Scientist: The starting design is a nanobody against an SCP2 sterol-binding domain-containing protein from Bacilli.

Target: MSAQEVLQKIVEKVNREPGEVQGMNVIYQFELSNQETHQVRLHHDQAAYTEGSPEKADCTLICSQENFIKLVEGKLNPTTAMMTGKLKIKGNLSLAVKLQSILKAYQ

Nanobody: EVQLVESGGGLVQPGGSLTLSCAASGFTSSIVAMAWYRQAPGKKRELVAFIYSSGIEFYMDSVKGRFTISRDNAKNSVYLQMNSLRAEDTAVYYCAAATPNSDDLSWGQGTLVTVSS

Co-folded model of the target and the binder:
Amino acid sequence: MSAQEVLQKIVEKVNREPGEVQGMNVIYQFELSNQETHQVRLHHDQAAYTEGSPEKADCTLICSQENFIKLVEGKLNPTTAMMTGKLKIKGNLSLAVKLQSILKAYQ
Amino acid sequence: EVQLVESGGGLVQPGGSLTLSCAASGFTSSIVAMAWYRQAPGKKRELVAFIYSSGIEFYMDSVKGRFTISRDNAKNSVYLQMNSLRAEDTAVYYCAAATPNSDDLSWGQGTLVTVSS
């Protein structure tokens, strides 16, 4: 399953049951090693997927596709990955930590 | 034989200050980041702050502006200066160290910080 398909499925699940993202107004960006860039916007208890980087992100996650899949599957902790060099975060660290709980809620 | 030893925990009043220290030994790889986590009673262990060997620091919003992390690379030591302490800062504080490309952190045994009048 591609990174785009994975993110779109998460967006669908959030839109069906937005409780974990309630009150958030943020843009997450994912920059993968194959030069793919993806954005997920959380706004008004809704999620939207966009290819590329059309907006300024509040939190950018930079990692390999392999580590991205591990993150989504809950097999890799984002902050542990940051510290060990498997993940680089640009922007708000609290959002990266919150992403862990979002991913756990919508697996 | 990797070891992380925390010290400096204790009882402090709200608004008070405390400095935690952690010394690492036994590592064969470089330590690229050191961190402080905490675990309050009945809660999951959570990140507080971490610092790369380059000196770049990261803080959780709950402690930003009140806590300062610092590092002495020559001693493989990390410090946490905690100011303006609040009751919700009461927890066991754990030191952690990261080596390159590991899936896991190395952990210390913890030091108790109690913020109470």

How does it sit?

Colleague: The structures and outcomes here are all computed, not measured. Numbering runs sequentially along each chain, without an antibody scheme. Binder A33, A35, Y37, L47, F50, A98 and L105 gather around M83, on a target helix. CDR3 reaches target T80, T84 and K86, while binder F58, M60 and D61 meet the target's helical L93, V97 and S94, respectively.

Scientist: What does D103N do in CDR3?

Colleague: It ranks about the same. The salt bridge to target K86 becomes a hydrogen bond, so a neutral partner seems adequate. The starting design remains the current lead.

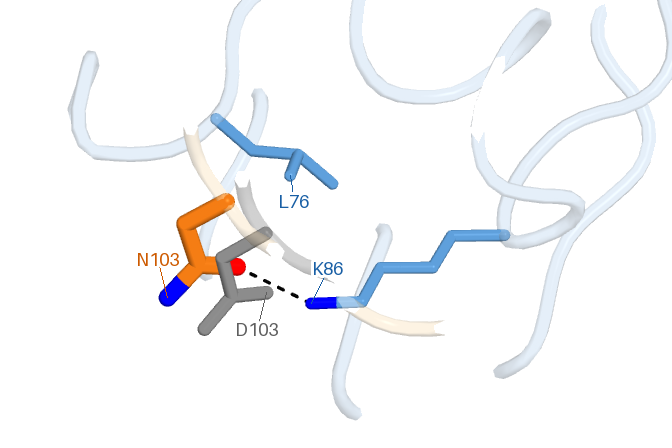
D103N near target L76 and K86, with the old side chain gray, the new one orange and target residues blue. Only one of the repeated predictions is pictured each time, with dashes for its possible hydrogen bonds; some don't hold up in repeat predictions, and the text doesn't count them.

Scientist: And D104Q next door?

Colleague: Predicted affinity is essentially unchanged, so it isn't kept. Aspartate grazes target T80 and T84, glutamine only T80. Binder D61 also loses its hydrogen bond to target S94.

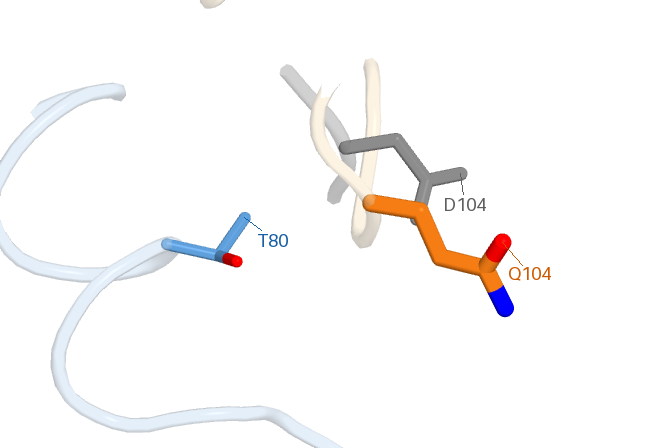
D104Q beside target T80.

Scientist: What about L105Q, also in CDR3?

Colleague: That is a large predicted gain and becomes the current lead. Glutamine keeps leucine's packing against target T80 and M83 and adds a hydrogen bond to T80. Its amide plausibly suits threonine's hydroxyl better than a hydrocarbon does.

Elsewhere, binder L47 gains contact with target L93, and binder F58 with target I89. Binder D61 switches its hydrogen bond from target S94 to N92, and binder Y37 lets go of target T79 and M83. Those shifts may contribute too.

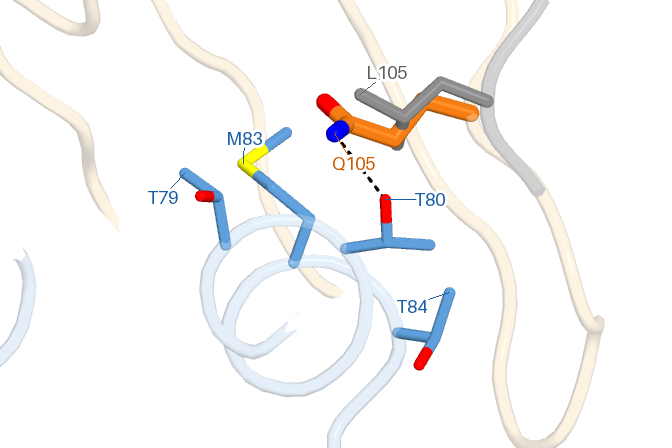
L105Q among target T79, T80, M83 and T84.

Scientist: With Q105 in place, how does F50W+A98H+D103L fare?

Colleague: It ranks far lower, and the variant can't be reliably placed. In the current lead, CDR2's F50 rests against target M82, M83 and L93, and CDR3's A98 against M83 and T84. Larger rings may crowd these spots, and leucine cannot keep the salt bridge to target K86, but the effects aren't separable.

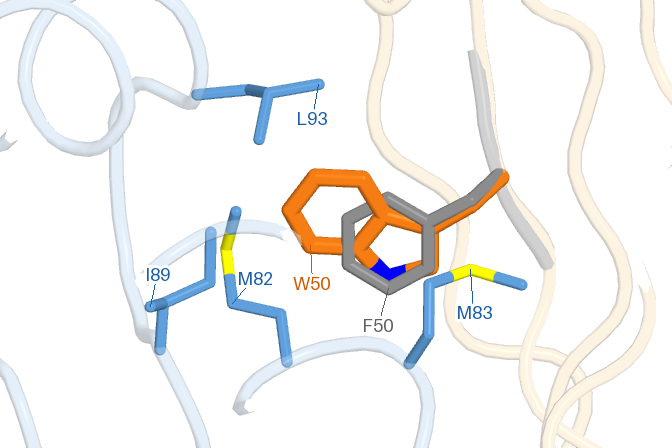
F50W overlaid on the earlier pose, with target M82, M83, I89 and L93.

Scientist: What happens with P100L in CDR3?

Colleague: Predicted affinity is much lower. Proline brushes target T84, leucine brushes T84 and G85, and binder D61 gains a hydrogen bond to target S94. These contacts don't explain the loss; perhaps proline's rigidity holds the loop in shape.

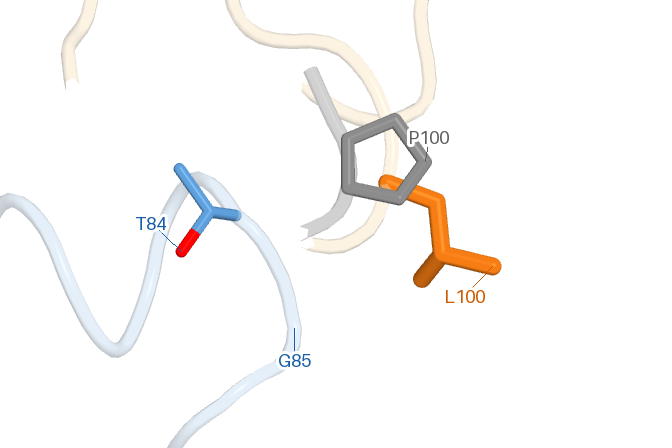
P100L beside target T84 and G85.

Scientist: And A33L+Y59Q+D104A, across all three CDRs?

Colleague: A large predicted loss, with no dependable placement. Binder A33 lies against target M83, whereas binder Y59 only skims target L93 and binder D104 is similarly peripheral. Crowding at M83 is plausible, though not isolated.

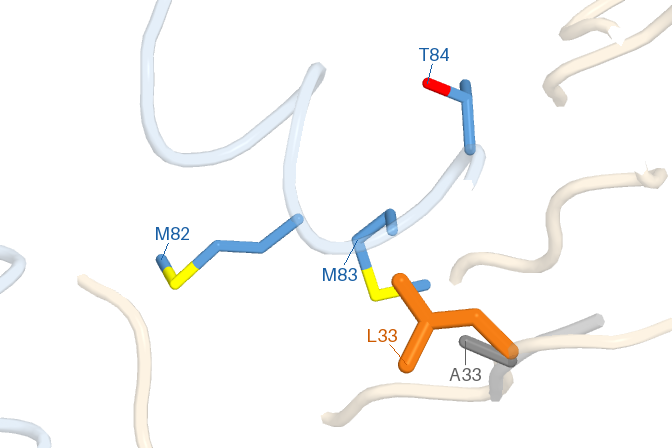
A33L overlaid on the earlier pose, with target M82, M83 and T84.

Scientist: What does D104Q do alone on the current lead?

Colleague: Here it ranks lower. Again it keeps a faint contact with target T80 and drops the one with T84, while binder V32 now settles against T84. That doesn't explain why a previously neutral replacement costs something alongside Q105.

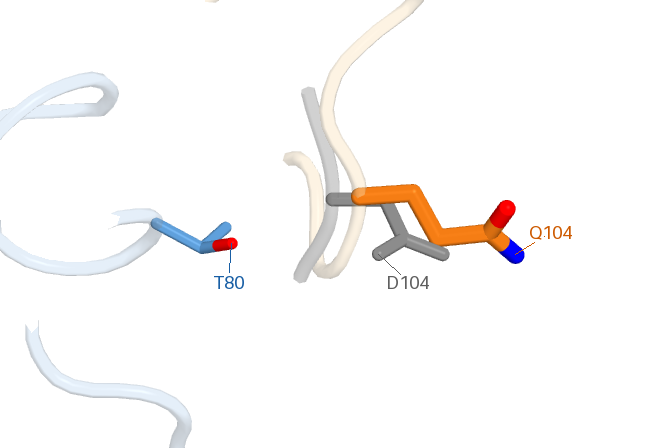
D104Q near target T80.

Scientist: How about A33L+A98F+S102Y?

Colleague: This variant ranks far lower, and its position is uncertain. Both alanines adjoin target M83, while binder S102 only grazes target T84 and K86. The added bulk may leave the methionine no room, though no single replacement can be blamed.

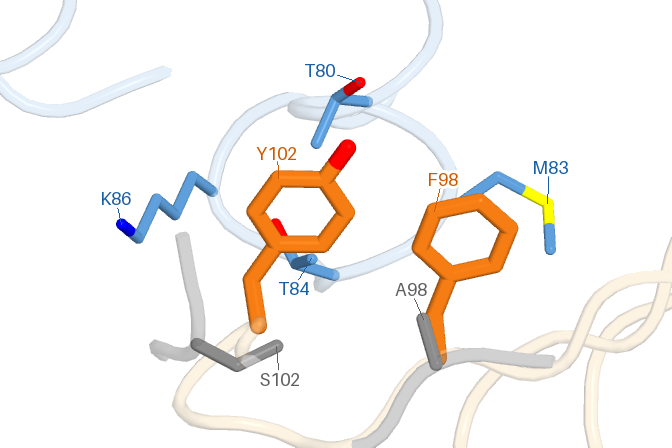
A98F+S102Y overlaid on the earlier pose, with target T80, M83, T84 and K86.

Scientist: And P100L+N101Y+Q105L, all in CDR3?

Colleague: Predicted affinity is far lower. Neither L100 nor Y101 holds a steady target contact. L105 still meets target T80 and M83 but lacks the hydrogen bond, and some packing against target I89 and L93 disappears, despite new contacts with M83 and S94. The result fits the single replacements at binder positions 100 and 105.

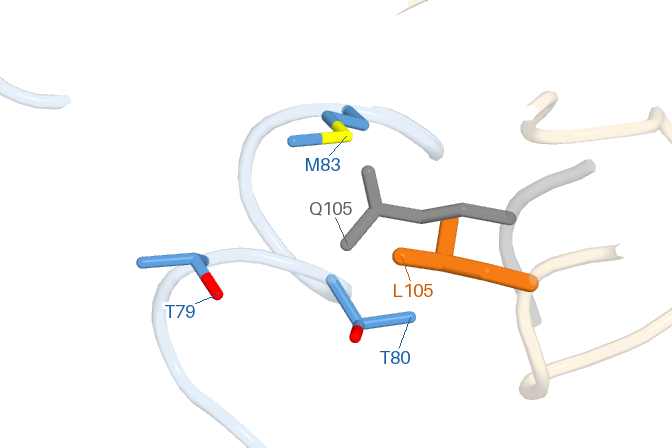
Q105L beside target T79, T80 and M83.

Scientist: What about A98L alone?

Colleague: It brings a large predicted loss and no trustworthy binding arrangement. Alanine fits against target M83 and T84, apparently with too little space for a branched side chain.

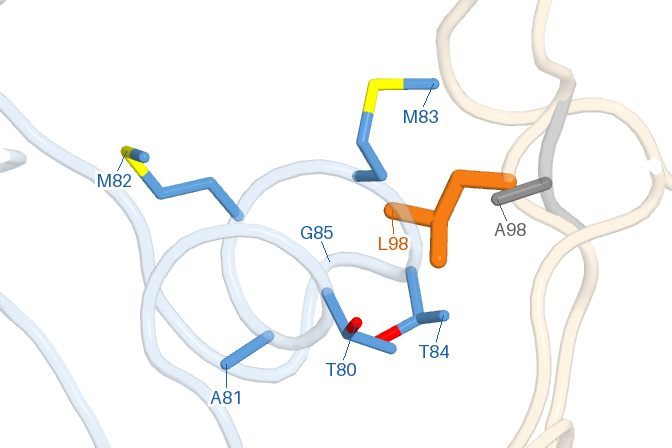
A98L overlaid on the earlier pose, with target residues T80 through G85.

Scientist: How does F50A+A96F+P100L compare?

Colleague: It ranks far lower and can't be placed with confidence. It removes the ring meeting target M82, M83 and L93, and adds one where CDR3's A96 skims M83. Either could hurt, but P100L is already costly alone.

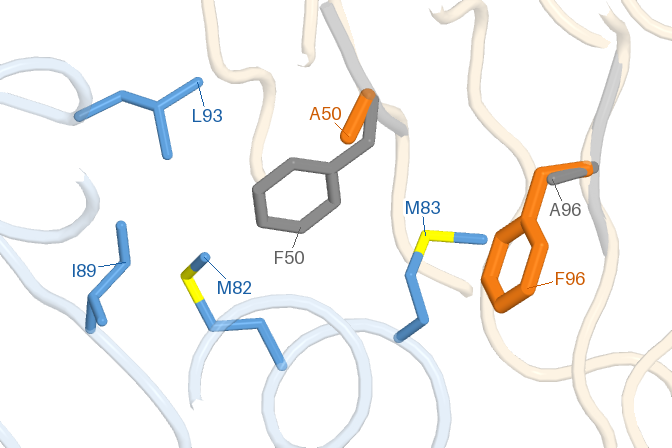
F50A+A96F overlaid on the earlier pose, with target M82, M83, I89 and L93.

Scientist: And T99V in CDR3?

Colleague: The ranking holds level, so the current lead stays. These similarly shaped residues both just brush target T84, suggesting the hydroxyl is dispensable. Binder V32 and S102 gain contacts with T84 without evident benefit.

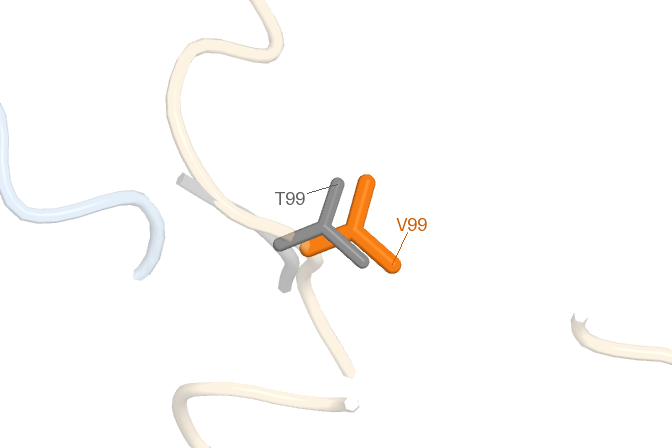
T99V, with no target residue close enough to draw.

Scientist: What does N101Q do?

Colleague: Predicted affinity hardly moves, and it isn't kept. With Q105 present, neither amide steadily contacts the target, so the extra length probably matters little.

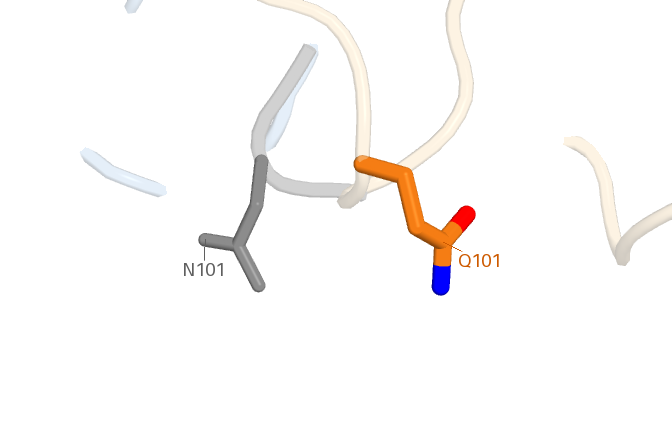
N101Q, with the old binder overlaid on the new pose and no target residue close enough to draw.

Scientist: And Q105Y?

Colleague: A large predicted loss, leaving the pose in doubt. Tyrosine can hydrogen-bond, but its bulky ring probably cannot reproduce glutamine's bond to target T80 while fitting beside M83. Glutamine thus outranks both leucine and tyrosine.

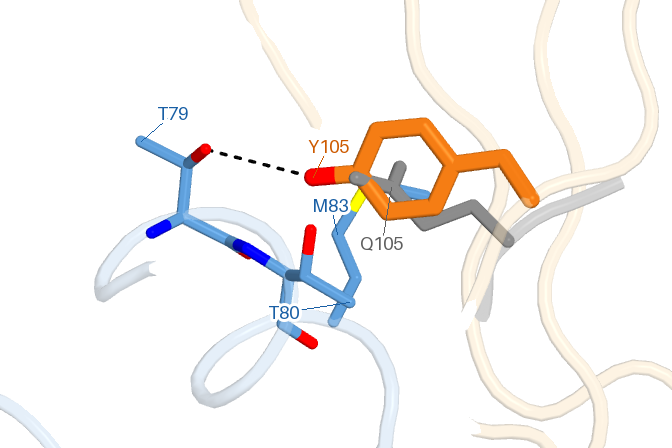
Q105Y beside target T79, T80 and M83.

Scientist: What about A33F in CDR1?

Colleague: It ranks far lower, with no reliable model of the complex. A phenyl ring probably takes the space that alanine leaves for target M83, consistent with both variants containing A33L.

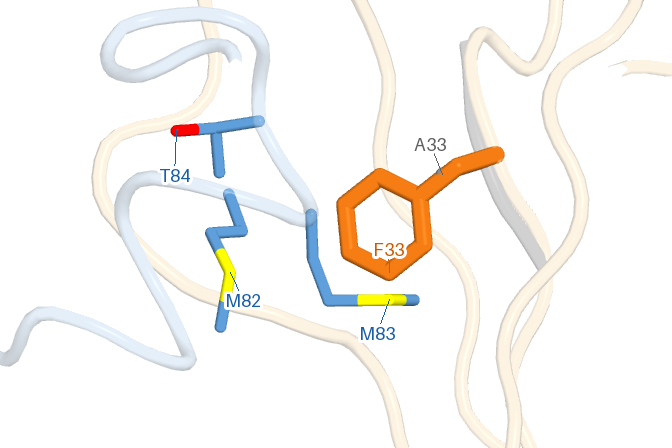
A33F overlaid on the earlier pose, with target M82, M83 and T84.

Scientist: How does Y52L+Y59L+S102D fare?

Colleague: Predicted affinity is much lower, and the placement is unresolved. Leucine cannot make the hydrogen bond from CDR2's Y52 to the backbone of target M82. That may matter, but the replacements near target L93, T84 and K86 could also contribute.

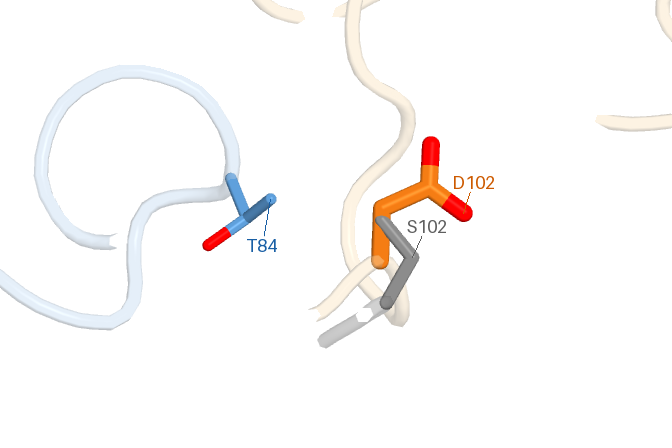
S102D overlaid on the earlier pose, with target T84.

Scientist: And V32N+I56R+D104Q?

Colleague: It ranks higher and becomes the current lead. In CDR1, valine only grazes target M83 and T84, whereas asparagine hydrogen-bonds to M83's backbone. In CDR2, arginine lightly reaches target I89, where isoleucine has no steady contact. Binder Q104 just brushes target T80. The new bond is a plausible cause, since D104Q alone ranks lower, but neither V32N nor I56R is isolated.

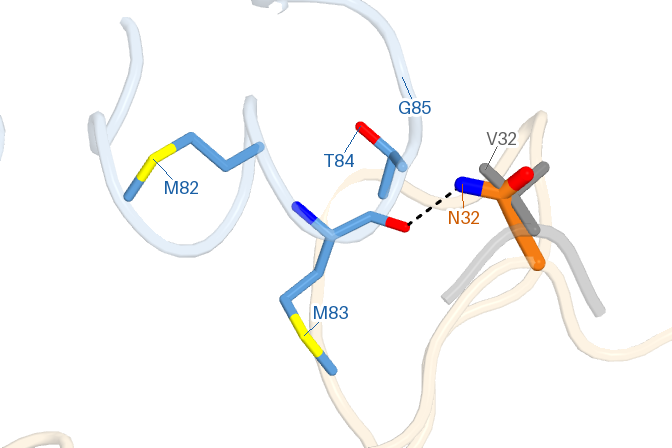
V32N beside target M82, M83, T84 and G85.

Scientist: Which design is best overall?

Colleague: The one carrying V32N+I56R+D104Q+L105Q, which ranks far higher than the start and has a confidently predicted interface.

Its sequence: EVQLVESGGGLVQPGGSLTLSCAASGFTSSINAMAWYRQAPGKKRELVAFIYSSGREFYMDSVKGRFTISRDNAKNSVYLQMNSLRAEDTAVYYCAAATPNSDQQSWGQGTLVTVSS

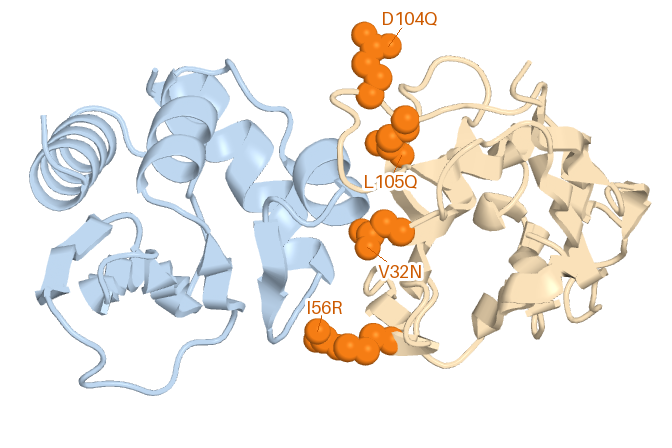
The final complex, with the target pale blue, the binder pale orange and side chains differing from the start as orange spheres.

Scientist: So what does this target want from a binder?

Colleague: The predictions favor small residues around target M83: binder A33, A35 and A98, although A35 is never varied. Around that pocket they favor hydrogen-bonding side chains, most clearly binder Q105 to target T80. Binder N32 and Y52 bond to the backbone of target M83 and M82, though their individual value is less certain.

Hydrophobic binder L47, F50, F58 and M60 cover the patch around target L93, with binder D61 bonding to target N92 and S94. Target K86 accepts aspartate at binder position 103 or, in the starting design at least, asparagine.

The predictions disfavor bulk at binder positions 33 and 98, leucine in place of P100, and leucine or tyrosine at 105.